Nanobody recognition of an MTTase N-terminal domain

A binder that meets the edge of a β-sheet has to satisfy backbone hydrogen-bonding groups while accommodating whatever side chains surround them. The N-terminal MTTase domain of tRNA-2-methylthio-N(6)-dimethylallyladenosine synthase from Protochlamydia amoebophila posed this problem with a strand flanked by helices and loops, where hydrophobic and charged residues lay side by side. All structures and binding outcomes described here were predicted by computation, and none was measured in an assay.

Target sequence: KKFFVKTYGCQMNELDSEIMIGQLENRGLTRSHDENDADLLIFNTCSIRDLAERKVMGKLGKLGLTKQSQAIIGVTGCMANAKKDSLFQKLPHIDFVLGTNNIHDLNHVLDEVLA

Starting nanobody: QVQLVESGGGLVQAGGSLRLSCAVSGRTRGLLAMGWFRQAPGKEREFVATIYAVGDITLYADSVKGRFTISRDTAKNMVFLQMNSLKIEDTALYYCAVSQLYDPDRLPTEDDYDYWGQGTQVTVSS

Co-folded model of the target and the binder:
Amino acid sequence: KKFFVKTYGCQMNELDSEIMIGQLENRGLTRSHDENDADLLIFNTCSIRDLAERKVMGKLGKLGLTKQSQAIIGVTGCMANAKKDSLFQKLPHIDFVLGTNNIHDLNHVLDEVLA
Amino acid sequence: QVQLVESGGGLVQAGGSLRLSCAVSGRTRGLLAMGWFRQAPGKEREFVATIYAVGDITLYADSVKGRFTISRDTAKNMVFLQMNSLKIEDTALYYCAVSQLYDPDRLPTEDDYDYWGQGTQVTVSS
């Protein structure tokens, strides 16, 4: 199956994304650079406002209802560490959130989400 | 949409025990943290205990360590809080809460939890 990773923000987030990509490839997934062609989508960002302003999650929700409704969507990075308004209530298509200090646990989290 | 129903509250004498249960239903995929909070009259809601789906890692507030035990039954989507050696200050409305956030390196706050039950009353008398 295929995965898509989109990284926003600083150089630290790029390193975290490289770590997660390695974990997903070791799990047997193939990277896609097209979010519409992936079974797992990960958005690595420091800012929930950035996601909202880019309207990325709304577009993915609409595409999920027509073609990619089975895709697993995760958000990683600094967003999990800042006090957030009800992220899941505003972006109900997100399946999990992984804190900055826990990116090495990605495959364990996926095991639980997929069970 | 996730529904949480707590049960097991009641009146108990100091030193006694109660077991709280929380049934979780609805969209349960991605629920990675399940926990208990409590609110005494006139106070803010405070963290009691949480269990994480990954590794069954548990965290407790200092005030309940050694007396309370959180556990879960994954097959039944149930979360439990065994409360022993109850004290008058444990009197509160106890809420079950769940989250899709996996961050076991710090104690949770209520902002980390998105779905909440209506609560079950625990009253400890002397």

Numbering runs sequentially along each chain, without an antibody scheme. In the starting model, Gln100 and Tyr102 of the binder's third complementarity-determining region (CDR3) paired through their backbones with target Val97 and Gly99. CDR2 lay against the target helix bearing His108, Val109 and Glu112, while Arg27 and Arg29 of CDR1 formed salt bridges with target Asp95. Each round altered the best design so far, called the parent, and was judged against it.

Round 1. The CDR2 variant p.Val54Met was predicted to bind much more weakly. Val54 had rested against target His108 and Val109, whereas the methionine variant could not be placed reliably on the target. A short, branched side chain may have suited this helix surface better than a longer, flexible one.

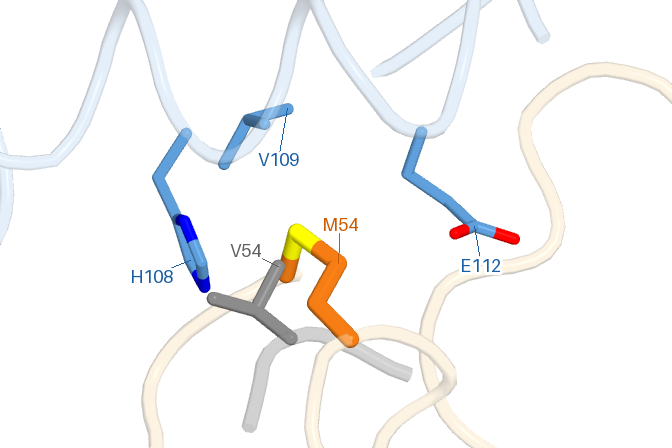
The p.Val54Met change beside target His108, Val109 and Glu112, with the old side chain gray, the new one orange and target residues blue. Each close-up shows one of several predicted models, with close polar atoms joined by dashes; the discussion ignores those that don't recur across predictions.

Round 2. For p.Gly30Thr + p.Ala53Gly, the predicted effect was strongly negative. Gly30 in CDR1 had only grazed target Asp95 and Val113, and Ala53 in CDR2 had touched target Glu112. No dependable binding geometry remained. Threonine could have restricted one loop, or glycine loosened the other and removed a contact, but the effects could not be separated.

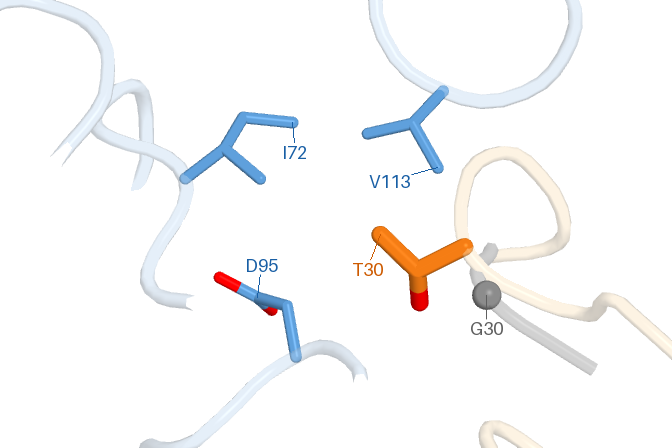
The p.Gly30Thr change with target Ile72, Asp95 and Val113.

Round 3. With p.Tyr102Glu in CDR3, the nanobody was predicted to bind far more weakly. Besides pairing with the strand, Tyr102 had lain among target Leu98, Asn102, Asp105 and Val109. Glutamate removed the ring and would have brought a negative charge near that aspartate, either of which might explain why no convincing complex emerged.

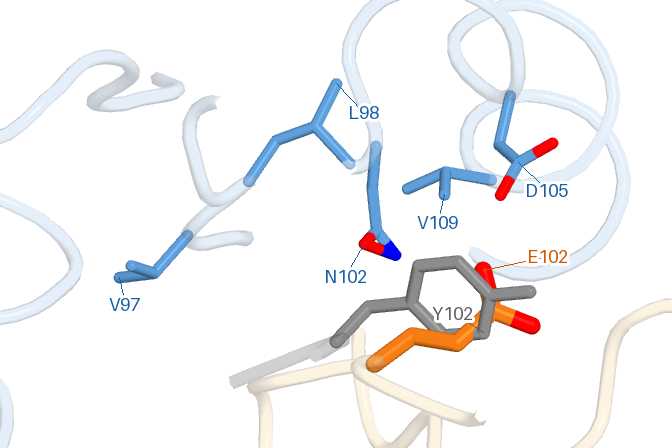
The p.Tyr102Glu change among target Val97, Leu98, Asn102, Asp105 and Val109.

Round 4. The CDR3 change p.Arg106Val had a negative predicted effect. Arg106 had made no persistent contact with the target, yet the variant's placement became uncertain. The contacts did not explain this result.

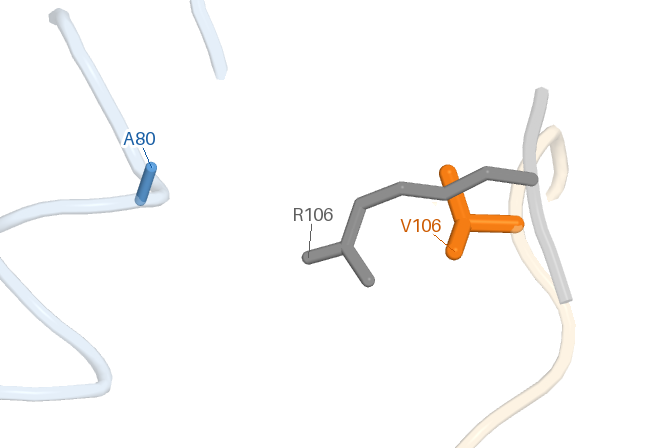
The p.Arg106Val change, shown with target Ala80.

Round 5. Combining p.Leu101Pro + p.Tyr102Ile gave a design predicted to bind much more weakly. Leu101 had leaned on target Val97, next to the backbone pairing made by binder Tyr102, and the variant had no well-defined binding mode. Proline lacks an amide hydrogen and often distorts strands, while isoleucine lacks a flat ring, so either change could have been responsible.

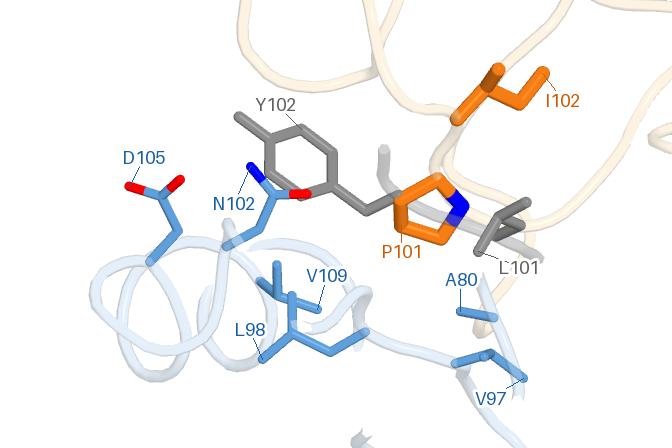
The p.Leu101Pro + p.Tyr102Ile variant laid onto the parent's pose, with target Val97, Leu98, Asn102, Asp105 and Val109.

Round 6. The predicted effect of p.Arg29Glu in CDR1 was strongly negative. Arg29 had contacted target Ile72 and Val113 while pairing its charge with target Asp95. The variant could not be positioned with confidence, plausibly because the shorter, acidic side chain turned an attraction into a repulsion.

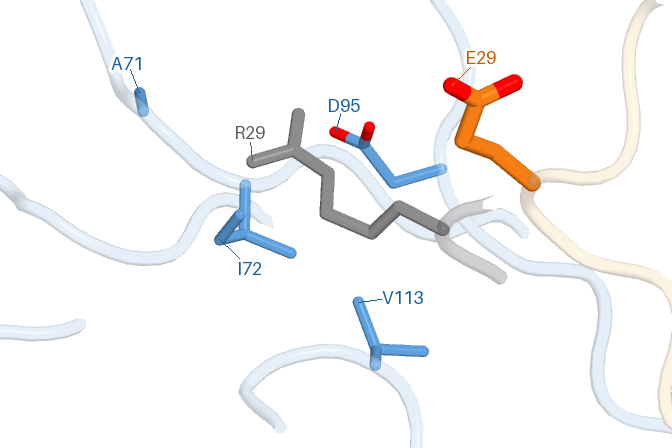
The p.Arg29Glu change near target Ala71, Ile72, Asp95 and Val113.

Round 7. A nanobody carrying p.Gly30Asn was predicted to bind far more weakly. Although Gly30 had merely brushed target Asp95 and Val113, its replacement left no reliable complex. As with threonine in round 2, there may have been too little room for a side chain, or CDR1 may have needed backbone angles that glycine adopts most easily.

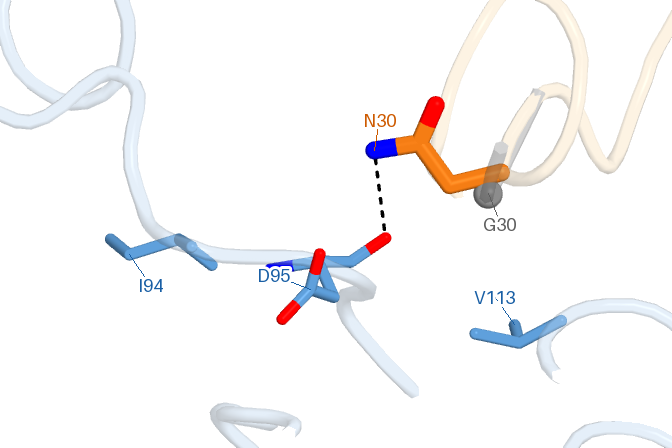
The p.Gly30Asn change with target Ile94, Asp95 and Val113.

Round 8. The CDR3 variant p.Tyr102His + p.Asp114Ile was predicted to bind more tightly and became the parent. His102 kept the tyrosine's backbone pairing and neighbours, and added a hydrogen bond to target Asp105. Ile114 met target Phe88 as the aspartate had, but offered a hydrocarbon surface that probably suited the aromatic ring better. Elsewhere, binder Gln100 lost its hydrogen bond to the backbone of target Asp95, and binder Arg106 came near the like charge of target Lys84. Neither change could be credited alone.

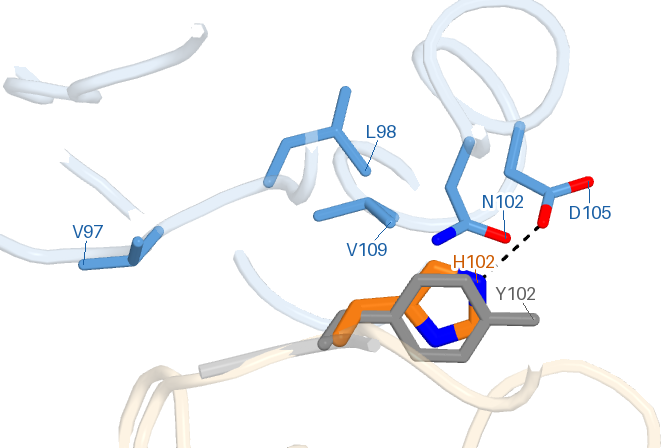
The p.Tyr102His change among target Val97, Leu98, Asn102, Asp105 and Val109.

Round 9. Together, p.Leu101Gly + p.Asp103Asn had a large negative predicted effect. In the parent's CDR3, Leu101 had touched target Lys84 and Val97, and Asp103 had hydrogen-bonded to target Asn102. The variant found no trustworthy placement. Glycine removed hydrophobic surface and probably loosened the loop, although the loss of the carboxylate could also have mattered.

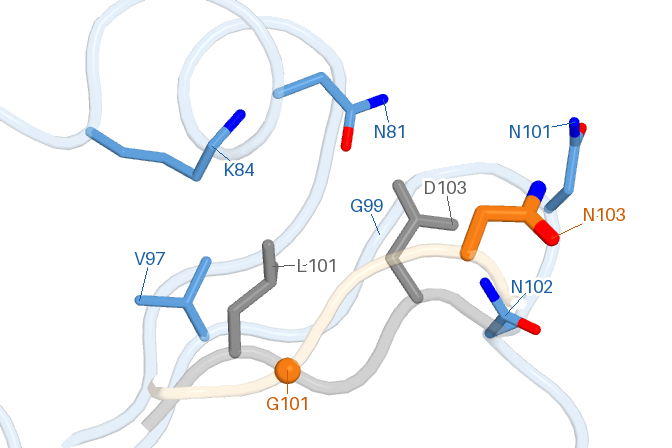
The p.Leu101Gly + p.Asp103Asn variant superposed on the parent's pose, with target Lys84, Val97, Gly99 and Asn102.

Round 10. Predicted binding was essentially unchanged by p.Asp112Ser in CDR3, and the parent was retained. Asp112 had formed a salt bridge with target Lys84, whereas serine made no lasting contact. Binder Leu101 also lost touch with that lysine, and binder Arg29 with target Ile72, but binder Arg106 no longer lay close to the lysine's charge. These shifts may have cancelled, or the salt bridge may have been worth little, as is common at protein surfaces.

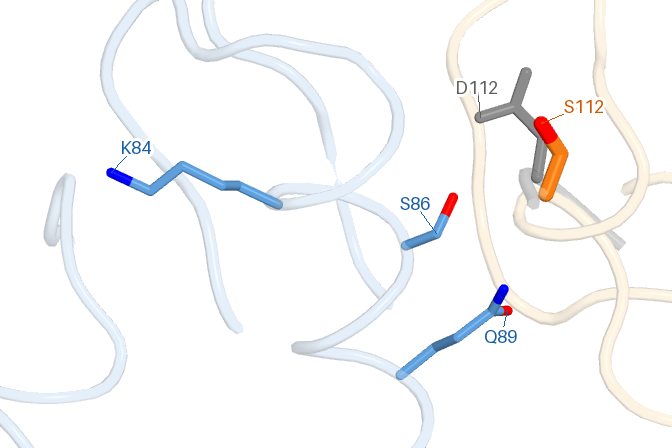
The p.Asp112Ser change beside target Lys84, Ser86 and Gln89.

Round 11. After p.Val54Glu, the nanobody was predicted to bind much more weakly. Valine's fit against target His108 and Val109 gave way to an uncertain arrangement. A carboxylate may have been unwelcome on a helix that also carried target Asp105 and Glu112. Since neutral methionine had also fared badly, however, length and shape offered the simpler explanation.

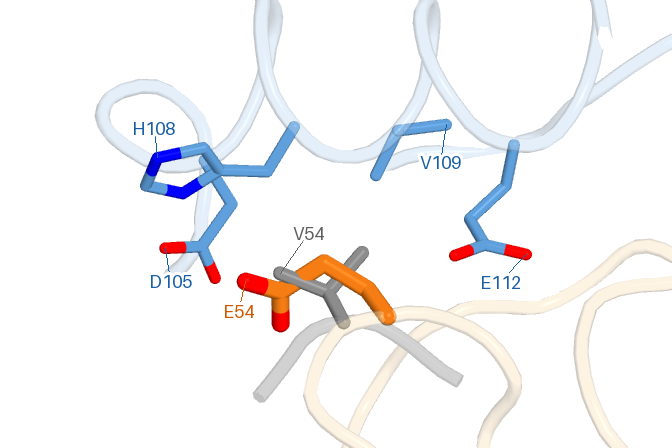
The p.Val54Glu change with target Asp105, His108, Val109 and Glu112.

Round 12. For p.His102Thr, the predicted effect was strongly negative. His102 had reached target Leu98 and Val109 while hydrogen-bonding to target Asp105, and no credible complex survived its replacement. Threonine can also donate a hydrogen bond, but was probably too short to fill the space occupied by the ring.

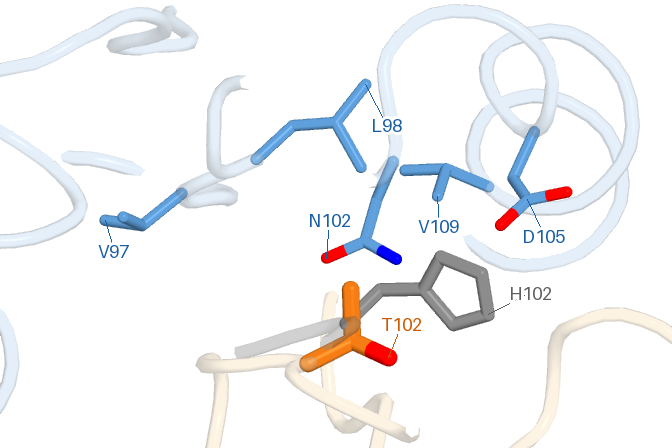
The p.His102Thr change amid target Val97, Leu98, Asn102, Asp105 and Val109.

Round 13. The variant p.Leu101Asn + p.Ile114Trp was predicted to bind far more weakly. Leu101 had lain against target Lys84 and Val97, and Ile114 against target Phe88, but the new side chains could not be located reliably at the interface. Asparagine may have been too polar beside the valine, or tryptophan too bulky beside the phenylalanine.

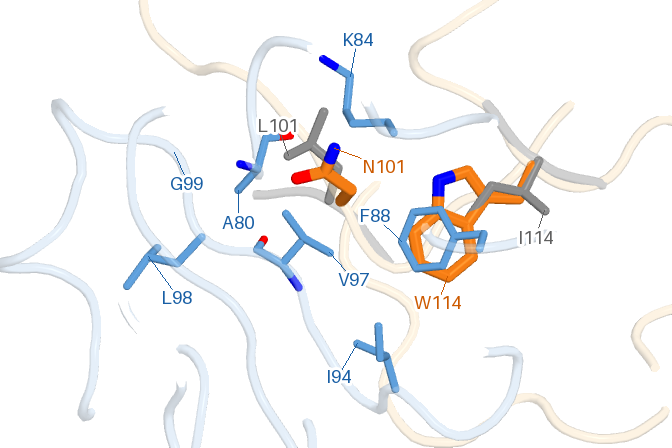
The p.Leu101Asn + p.Ile114Trp variant laid onto the parent's pose, with target Lys84, Phe88, Ile94 and Val97.

Round 14. The CDR3 change p.Gln100Lys had a positive predicted effect and was carried forward. Like glutamine, lysine touched target Phe88 and Asp95, hydrogen-bonded to the backbone of target Ile94 and paired with target Val97. The contacts alone therefore did not explain the gain. A positive charge near the aspartate might have helped, although no salt bridge appeared.

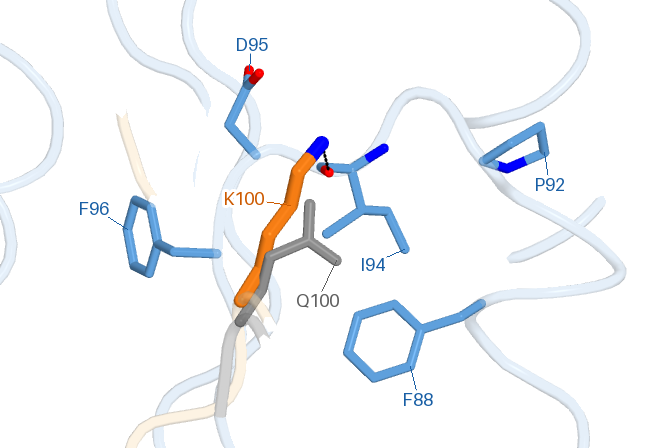
The p.Gln100Lys change near target Phe88, Ile94 and Asp95.

Round 15. With p.Pro104Val in CDR3, the design was predicted to bind more tightly and replaced the parent. Proline had simply rested against target Asn102, whereas valine engaged it through a backbone hydrogen bond. Binder Asp105 also gained a hydrogen bond to that asparagine, and binder Asp103 reached target Gly99, while binder Arg29 lost contact with target Val113. Removing proline frees a backbone amide and relaxes the loop's geometry, which may have mattered more than the valine side chain itself.

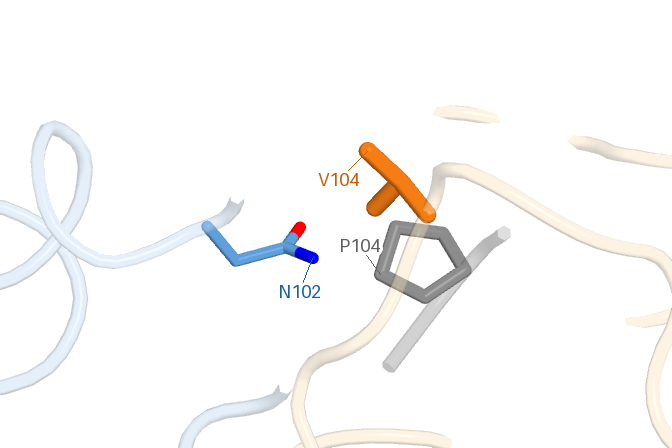
The p.Pro104Val change beside target Asn102.

Round 16. The p.His102Ala variant was predicted to bind much more weakly. Alanine could in principle have kept the backbone pairing with target Val97 and Gly99, yet no dependable complex was found. This suggested that the pairing needed support from the ring's contacts with target Leu98, Asn102, Asp105 and Val109.

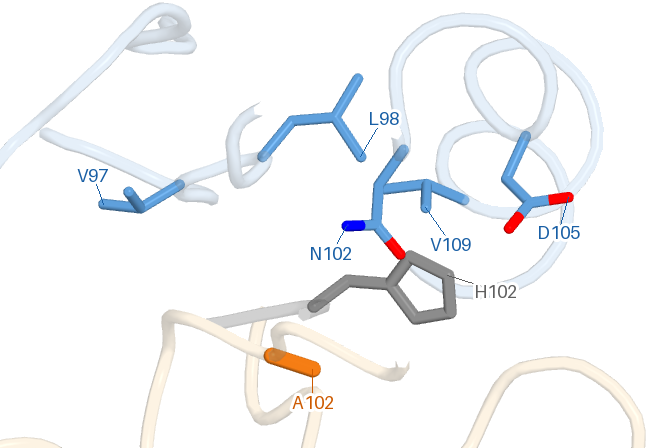
The p.His102Ala variant superposed on the parent's pose, with target Val97, Leu98, Asn102, Asp105 and Val109.

Round 17. The predicted effect of p.Lys100Ser + p.His102Tyr was strongly negative. Ser100 still touched target Phe88 and paired with target Val97, but exchanged lysine's packing against target Asp95 for a hydrogen bond to that residue's backbone. Tyr102 retained histidine's contacts, including the hydrogen bond to target Asp105. Binder Asp103 lost its bond to target Asn102, and binder Arg29 regained target Val113. Losing lysine's length and charge, or accommodating a larger ring, could each have contributed.

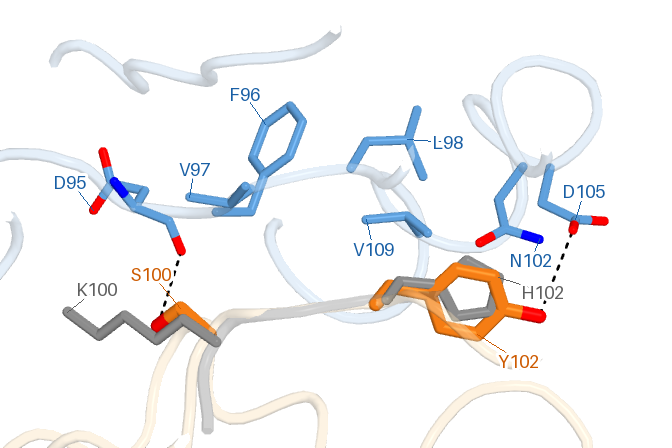
The p.Lys100Ser + p.His102Tyr changes with target Asp95, Val97, Leu98, Asn102, Asp105 and Val109.

Round 18. Introducing p.His102Phe gave a design predicted to bind more weakly, so histidine stayed. Phenylalanine preserved the strand pairing and the ring's neighbours but could not hydrogen-bond to target Asp105. Binder Asp103 and Asp105 also lost their bonds to target Asn102. Binder Asp112 settled against target Lys84, and binder Asp111 against the similarly charged target Asp85. The penalty was milder than for alanine or threonine, suggesting that ring shape supplied much of the fit and polarity refined it.

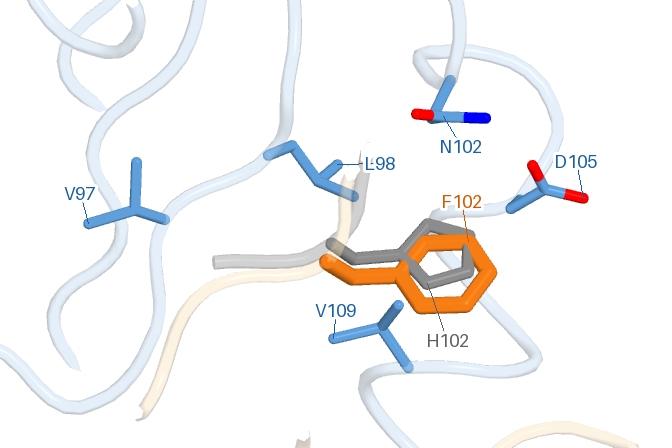
The p.His102Phe change among target Val97, Leu98, Asn102, Asp105 and Val109.

The best design overall came from round 15 and carried p.Gln100Lys + p.Tyr102His + p.Pro104Val + p.Asp114Ile. It was predicted to bind much more tightly than the starting nanobody, and its interface was modelled with confidence.

Final sequence: QVQLVESGGGLVQAGGSLRLSCAVSGRTRGLLAMGWFRQAPGKEREFVATIYAVGDITLYADSVKGRFTISRDTAKNMVFLQMNSLKIEDTALYYCAVSKLHDVDRLPTEDDYIYWGQGTQVTVSS

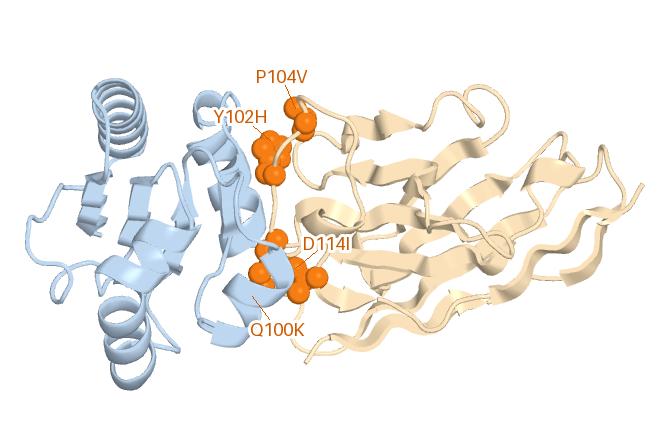
The whole final complex, with the target pale blue, the binder pale orange and the side chains that differ from the start as orange spheres.

The predictions favored a binder whose CDR3 paired with target Val97 and Gly99 through positions 100 and 102. At binder position 102 they preferred a flat ring against target Leu98 and Val109, with histidine, compact and able to bond to target Asp105, present in the best designs. Lysine was preferred at position 100, beside target Phe88 and Asp95. Valine was favored over proline at position 104, where it joined binder Asp103 and Asp105 in hydrogen bonding to target Asn102. Aliphatic side chains at binder positions 101 and 114 appeared to suit target Val97 and Phe88, although neither position was varied alone.

Outside CDR3, the predictions favored keeping the compact Val54 against the target helix and keeping Gly30 and Arg29 in CDR1, even though those two were not among the final contacts. They disfavored small or acidic residues at binder position 102, longer side chains at 54, a charge reversal at 29 and, for unexplained reasons, valine at 106. The salt bridge from binder Asp112 to target Lys84, by contrast, could be given up with little predicted effect.